# Side-chain preferences of an antibody Fv against a tetratricopeptide repeat protein

A surface built from helices displays nonpolar, polar and charged side chains close together. A binder has to cover such a surface while compensating the polar groups from which it strips water. Here the surface belongs to a tetratricopeptide repeat protein from Planctomycetota, possibly a single domain of it, and the binder is an antibody Fv. All structures and binding outcomes are predicted from modelled complexes, and none is measured.

Target sequence: MSEQTPGKLYDAAMKLKAEGNLEGCVDALKNILTIDPNHVQTHMALGVHQQKLGRFEEAIFHAKKVSELEPTDAFSFTQLSVIYQRCGKIFEAEEAMARAREIQGTPQRH

Starting Fv: VH: QVQLQESGPGLVKPSQTLSLTCSFSGFSLSTIADAVGWIRQPSGKGLEWLAHISGSGFTQYNPSLKSRLTISKDTSKNQVSLKITSVTAADTAVYFCARGDLLDLYFDSWGQGTLVTVSS VL: DIQMTQSTSSLSASVGDRVTITCRASQSIGDELNWYQQKPGKAVKLLIYWASRLASGVPSRFSGSGSGTDYTLTISSLQQEDFATYFCQQDYSRLPTFGQGTKLEIK

The prefixes H: and L: mark the binder's heavy and light chains, and unprefixed residues belong to the target. Numbering is sequential along each chain and follows no antibody scheme. Each round alters the current lead, initially the starting Fv, and is compared with it.

## The heavy-chain loops and CDR-L3

Round 1 combines H:Ser56→Asp with L:Arg94→Met. The serine, in CDR-H2, lies against Met97 and makes a backbone hydrogen bond to Arg101, while the arginine, in CDR-L3, rests on Phe75. The variant's predicted affinity is lower than that of the starting Fv, and neither substitution is kept. No reliable bound arrangement emerges, so contacts cannot explain the loss or assign it to either position.

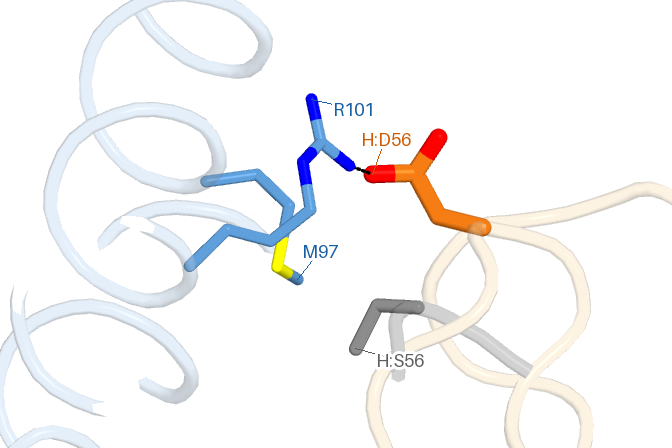
H:Ser56→Asp near Met97 and Arg101, with the old side chain gray, the new one orange and target residues blue. Only one of the repeated predictions is pictured each time, with dashes for its possible hydrogen bonds; the text follows the consensus of the predictions, so the two can differ.

Round 2 introduces H:Ile32→Pro in CDR-H1, where isoleucine only grazes Ser81, Val82, Gln85 and Met97. With this substitution, the target is expected to find the Fv a tighter partner, and the variant becomes the current lead. Proline settles against Gln85. Its ring restricts the backbone and may hold the loop in a shape that suits the helix opposite.

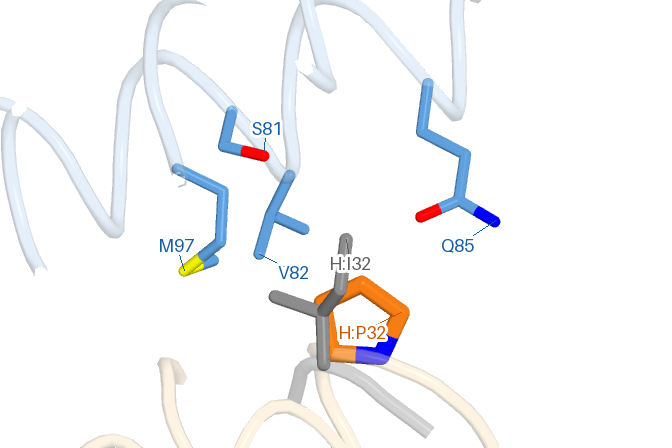
H:Ile32→Pro with Ser81, Val82, Gln85 and Met97.

Round 3 tests H:Asp101→Ser in CDR-H3, where the aspartate forms a salt bridge with Arg86. The predicted outcome is a large loss of affinity, and the aspartate stays. The variant cannot be placed on the target with confidence. Loss of the charge pair is a plausible cause, since a short, neutral serine is a poor replacement for a carboxylate facing arginine.

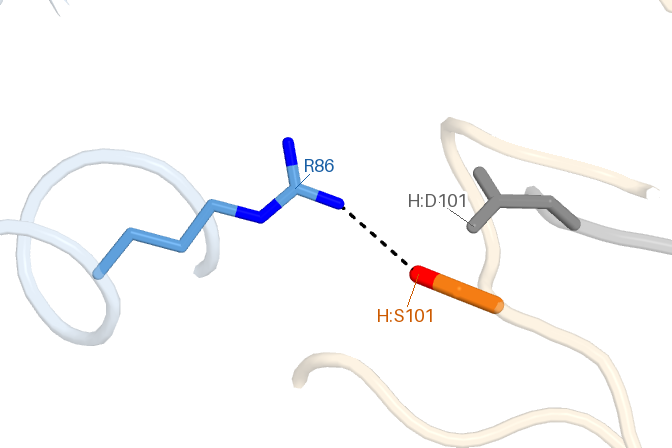
H:Asp101→Ser beside Arg86.

Round 4 alters the binder by H:Pro32→Thr, replacing the ring that lies against Gln85. Its modelled grip is thereby loosened, and proline is retained. Threonine touches Val82 and hydrogen-bonds to Gln85, so the contacts alone do not account for the result. A freer backbone may cost more than these interactions return.

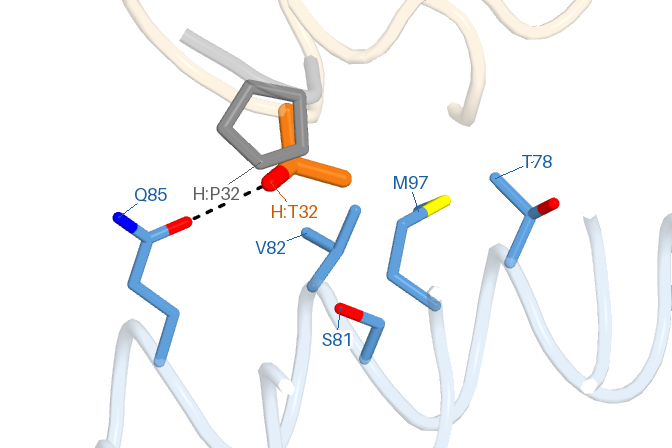
H:Pro32→Thr with Thr78, Ser81, Val82, Gln85 and Met97.

## The light chain and the target's N-terminal helices

Round 5 makes L:Tyr92→Asn in CDR-L3, where tyrosine leans on Tyr10 and Gln41. The substitution is expected to weaken binding and is dropped. Asparagine scarcely reaches Gln41, and the backbone hydrogen bond from L:Gly30 to Asp11 disappears. New contacts of L:Asp31 with Lys17 and L:Trp50 with Lys52 apparently do not compensate. The smaller amide probably cannot fill the space that the aromatic ring occupies.

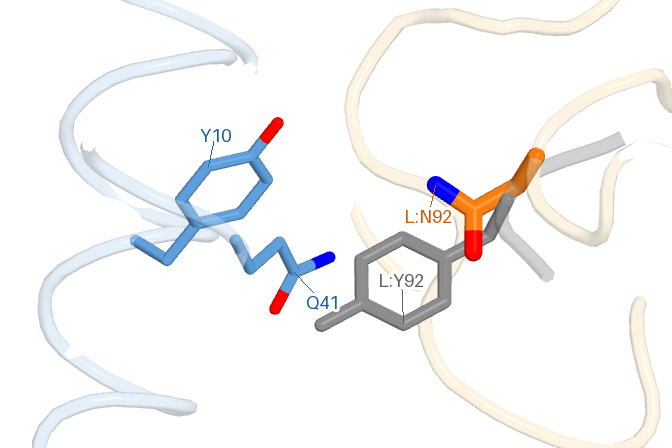
L:Tyr92→Asn near Tyr10 and Gln41.

Round 6 introduces L:Gly30→Ser in CDR-L1, where glycine makes a backbone hydrogen bond to Asp11. The variant's computed affinity is higher than that of the current lead, which it replaces. Serine hydrogen-bonds to Asp11 and fits against Tyr10, Asp11 and Met14. Elsewhere, H:Thr31 meets Gln85, H:Pro32 meets Val82 and L:Asp31 meets Lys15, although L:Tyr92 leaves Tyr10. A small hydroxyl side chain seems to add packing while still satisfying the target's carboxylate.

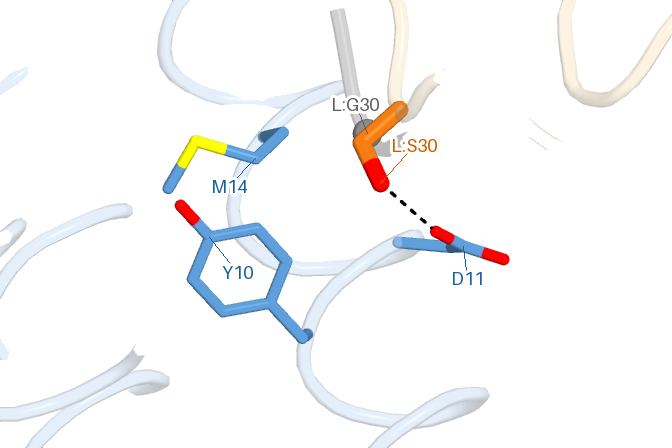
L:Gly30→Ser with Tyr10, Asp11 and Met14.

## The surface around Phe75 and the charged contacts

Round 7 tests H:Phe58→Tyr in CDR-H2, where the ring covers Ala74, Phe75, Thr78 and Gln104. The target is predicted to find this Fv a tighter partner, and tyrosine is carried forward. Its ring touches the same residues, and H:Pro32 now reaches Met97. No hydrogen bond is evident for the added hydroxyl, so the reason is uncertain, though the heavy chain may seat a little differently.

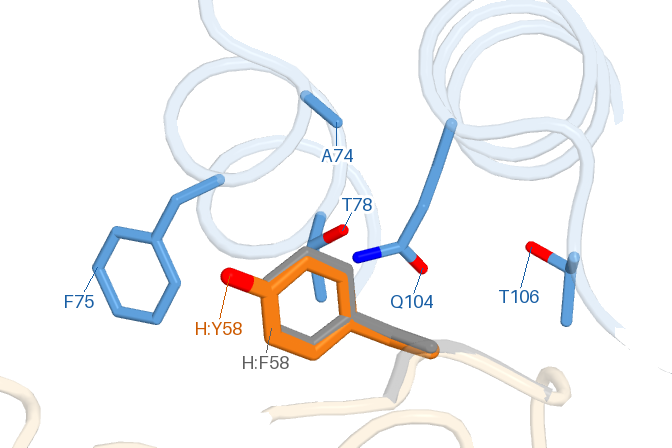
H:Phe58→Tyr with Ala74, Phe75, Thr78, Gln104 and Thr106.

Round 8 pairs H:Tyr58→Ala with H:Asp104→Trp. The tyrosine covers the patch around Phe75, and the aspartate, in CDR-H3, forms a salt bridge with Lys52. The prediction is a large loss of affinity, and both substitutions are discarded. The modelled complex is too uncertain to interpret. Removing the ring and exchanging a charge for bulk could each be costly, but this round cannot separate them.

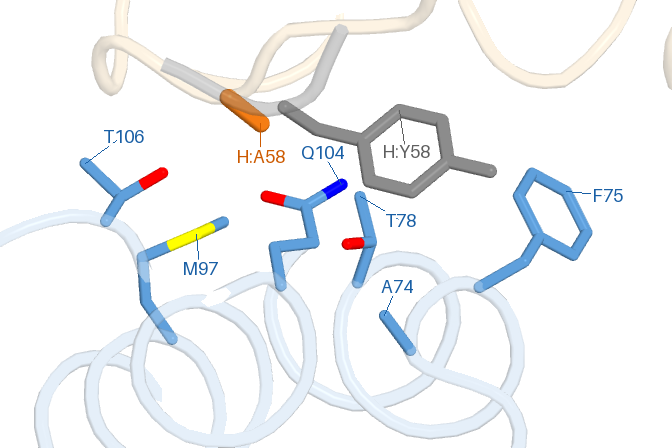
H:Tyr58→Ala with Ala74, Phe75, Thr78, Met97 and Gln104.

Round 9 changes the partner of Lys52 alone, by H:Asp104→Ile. The binder's predicted hold is loosened, so the current lead stands. Isoleucine only brushes Lys52, and H:Pro32 loses a contact with Ser81. A hydrocarbon offers nothing to the lysine's ammonium group, which suggests that the salt bridge contributes.

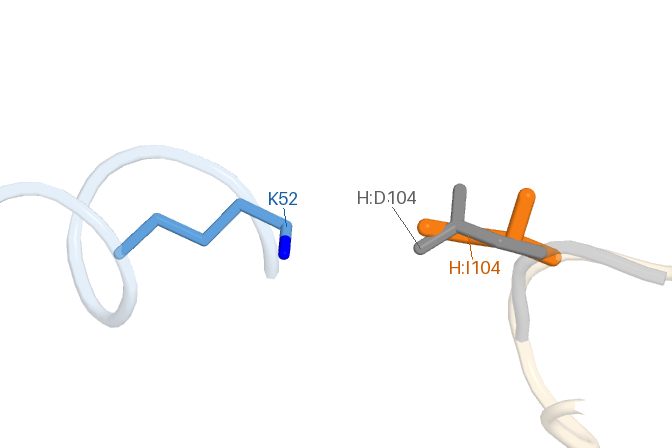
H:Asp104→Ile beside Lys52.

Round 10 makes H:Tyr58→Trp at the ring covering Ala74, Phe75, Thr78 and Gln104. This is expected to leave binding about as it is, and tyrosine stays. The indole keeps those contacts and extends to Met97 and Ala100, but H:Pro32 withdraws from Ser81 and Met97, and L:Ser30 loses its packing against Asp11. The extra coverage may be offset by a poorer fit elsewhere.

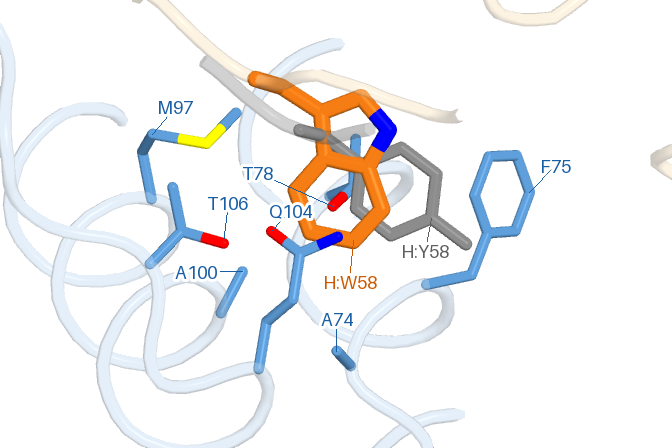
H:Tyr58→Trp with Ala74, Phe75, Thr78, Met97, Ala100 and Gln104.

Round 11 introduces L:Arg94→Glu. In the current lead, this arginine rests on Phe75 and also forms a salt bridge with Asp73. The variant's predicted affinity is far lower, and arginine is retained. Glutamate still touches Phe75, but the bridge is gone. H:Pro32 also parts from Ser81 and Met97, and L:Tyr92 no longer packs against Gln41, while L:Arg53 gains Ala18. The likely cause is the replacement of an attractive pair with neighbouring negative charges.

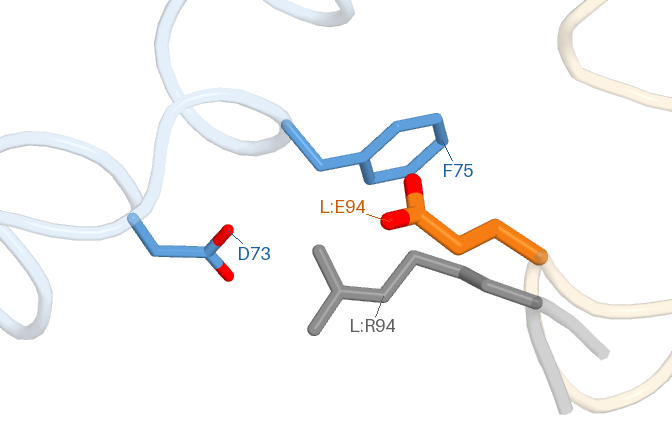
L:Arg94→Glu near Asp73 and Phe75.

Round 12 tests H:Tyr58→Thr, again at the ring spanning Ala74, Phe75, Thr78 and Gln104. The target is expected to find this Fv a much looser partner, and the substitution is dropped. Threonine makes only glancing contact with Thr78, Ala100, Arg101 and Gln104, and H:Pro32 loses Met97. Since phenylalanine, tyrosine and tryptophan all cover the patch, the position appears to need a broad aromatic face, for which a hydroxyl is no substitute.

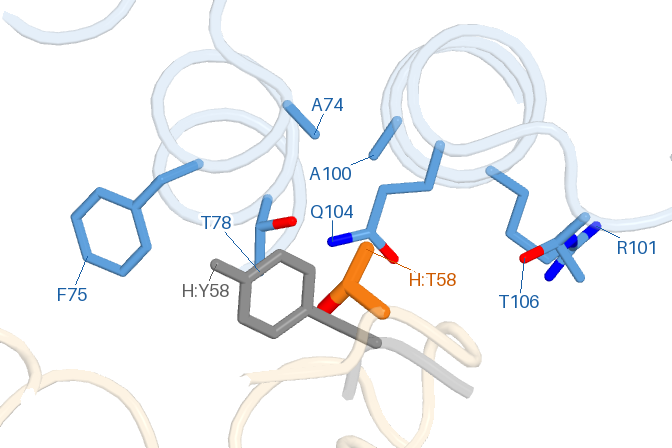
H:Tyr58→Thr with Ala74, Phe75, Thr78, Ala100, Arg101 and Gln104.

## CDR-H1, CDR-H2 and CDR-L1

Round 13 combines H:Pro32→Phe with H:Tyr58→Phe. Proline contacts Ser81, Val82, Gln85 and Met97, and tyrosine lies over the Phe75 patch. The computed outcome is essentially no change in affinity, so the current lead remains. H:Phe32 keeps the proline's contacts and adds Ala93 and a backbone hydrogen bond to Gln85. H:Phe58 covers the same patch as tyrosine, while H:Ser56 loses its backbone bond to Arg101. Given round 7, a benefit from H:Phe32 may be cancelling the cost of losing tyrosine.

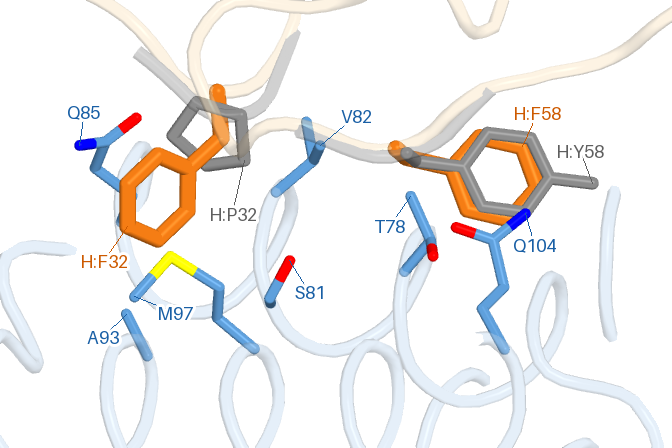
H:Pro32→Phe and H:Tyr58→Phe with Thr78, Ser81, Val82, Gln85, Ala93, Met97 and Gln104.

Round 14 alters the binder by H:Pro32→Phe and L:Asp31→Gln. Proline touches Ser81, Val82, Gln85 and Met97, while the CDR-L1 aspartate lies against Ala18 and Lys15 and forms a salt bridge with the latter. The modelled grip is tightened, and both substitutions enter the current lead.

Phenylalanine again adds Ala93 and the backbone bond to Gln85. Glutamine gives up the salt bridge but lies along Met14, Lys15 and Ala18. Elsewhere, H:Ser30 gains a backbone bond to Gln85, H:Leu102 reaches Phe75 and H:Leu103 reaches Val48, while L:Gly66 loses its backbone bond to Lys15. Broader packing by both chains plausibly outweighs the lost polar contacts, although neither substitution is tested alone.

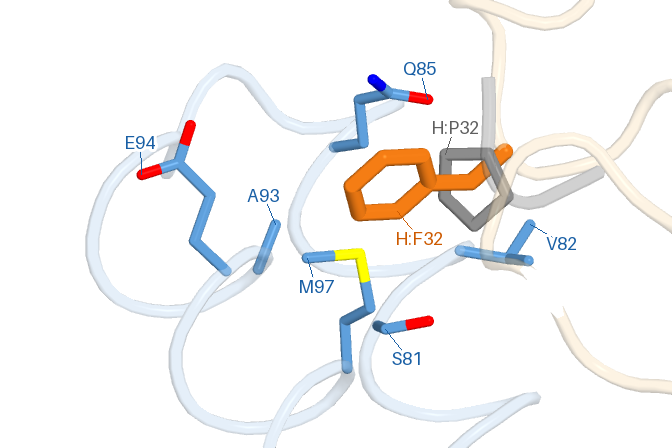
H:Pro32→Phe with Ser81, Val82, Gln85, Ala93, Glu94 and Met97.

Round 15 pairs H:Thr31→Asn with H:Thr59→Lys. The first threonine skims Gln85, and the second makes a backbone hydrogen bond to Gln104. The pair is expected to leave binding much as it is and is not adopted. Both interactions persist, probably because neither a marginal contact nor a backbone bond depends much on the side chain.

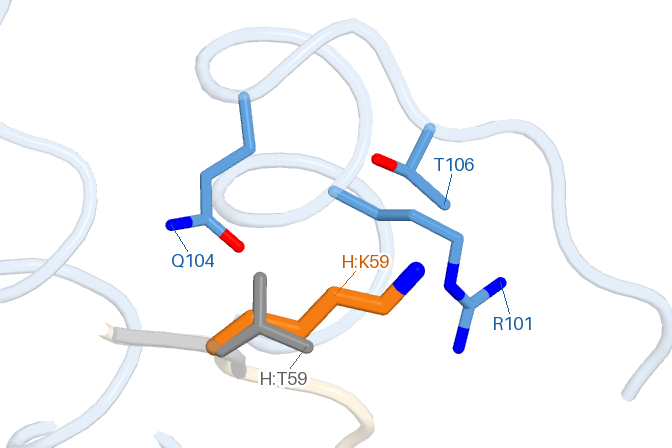
H:Thr59→Lys near Arg101, Gln104 and Thr106.

Round 16 combines H:Phe32→Gly with H:Tyr58→Phe. The first ring covers Ser81, Val82, Gln85, Ala93 and Met97, and the second covers the Phe75 patch. Predicted affinity is far lower than that of the current lead, which is kept. Glycine hardly reaches Gln85, H:Ser30 loses its bond to that residue, and H:Leu103 leaves Val48. H:Phe58 retains the tyrosine's contacts. The vacated surface beneath CDR-H1 probably explains at least part of the loss.

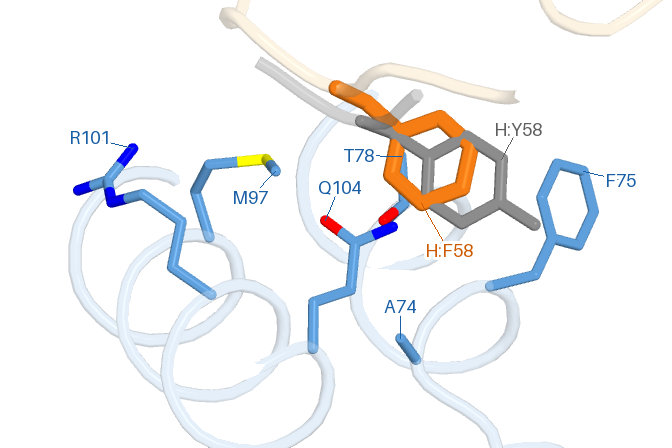
H:Tyr58→Phe with Ala74, Phe75, Thr78, Met97, Arg101 and Gln104.

Round 17 makes H:Phe32→Gly alone, removing the same ring from Ser81, Val82, Gln85, Ala93 and Met97. The target is predicted to find this Fv a looser partner, and phenylalanine stays. Glycine preserves its own backbone bond to Gln85, but the packing and the bond from H:Ser30 are lost, which suggests that the side chain matters. The loss is smaller than in round 16, again supporting H:Tyr58 over phenylalanine.

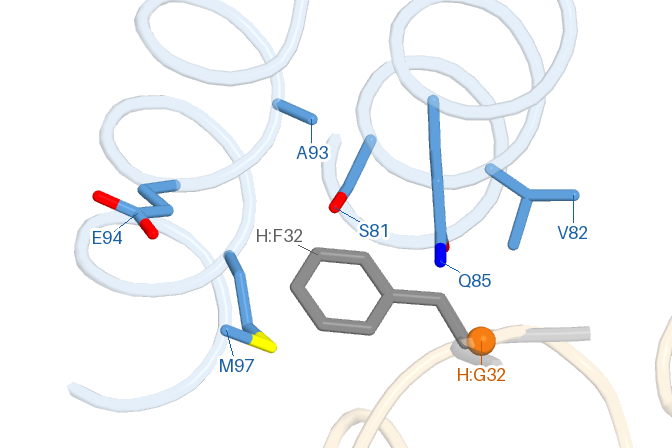
H:Phe32→Gly with Ser81, Val82, Gln85, Ala93, Glu94 and Met97.

## The interface as a whole

The best design overall comes from round 14. It differs from the start by H:Ile32→Phe, H:Phe58→Tyr, L:Gly30→Ser and L:Asp31→Gln. It is predicted to bind far better than the starting Fv, and its interface is modelled with confidence.

Final Fv: VH: QVQLQESGPGLVKPSQTLSLTCSFSGFSLSTFADAVGWIRQPSGKGLEWLAHISGSGYTQYNPSLKSRLTISKDTSKNQVSLKITSVTAADTAVYFCARGDLLDLYFDSWGQGTLVTVSS VL: DIQMTQSTSSLSASVGDRVTITCRASQSISQELNWYQQKPGKAVKLLIYWASRLASGVPSRFSGSGSGTDYTLTISSLQQEDFATYFCQQDYSRLPTFGQGTKLEIK

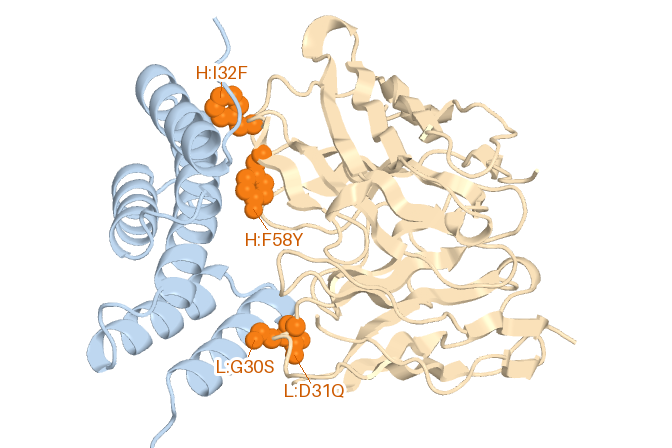
The final complex, with the target pale blue, the binder pale orange and the side chains that differ from the start as orange spheres.

The predictions favor aromatic side chains at two heavy-chain positions. H:Tyr58 covers Ala74, Phe75, Thr78 and Gln104, where tryptophan does about as well, phenylalanine less well and threonine far worse. H:Phe32 spans the surface between Val82 and Met97. At that position, phenylalanine is favored over glycine, and proline over isoleucine or threonine.

They also favor complementary charges, with H:Asp101 facing Arg86, H:Asp104 facing Lys52 and L:Arg94 facing Asp73. Along the N-terminal helices, they prefer the small hydrogen-bonding L:Ser30 at Asp11 and the long aromatic L:Tyr92 at Gln41. Neutral L:Gln31 is accommodated beside Lys15, at least together with H:Phe32, so not every salt bridge appears essential.

The changes to avoid are replacing the aromatic rings with small residues, neutralizing either of those CDR-H3 aspartates and placing an acid opposite Asp73.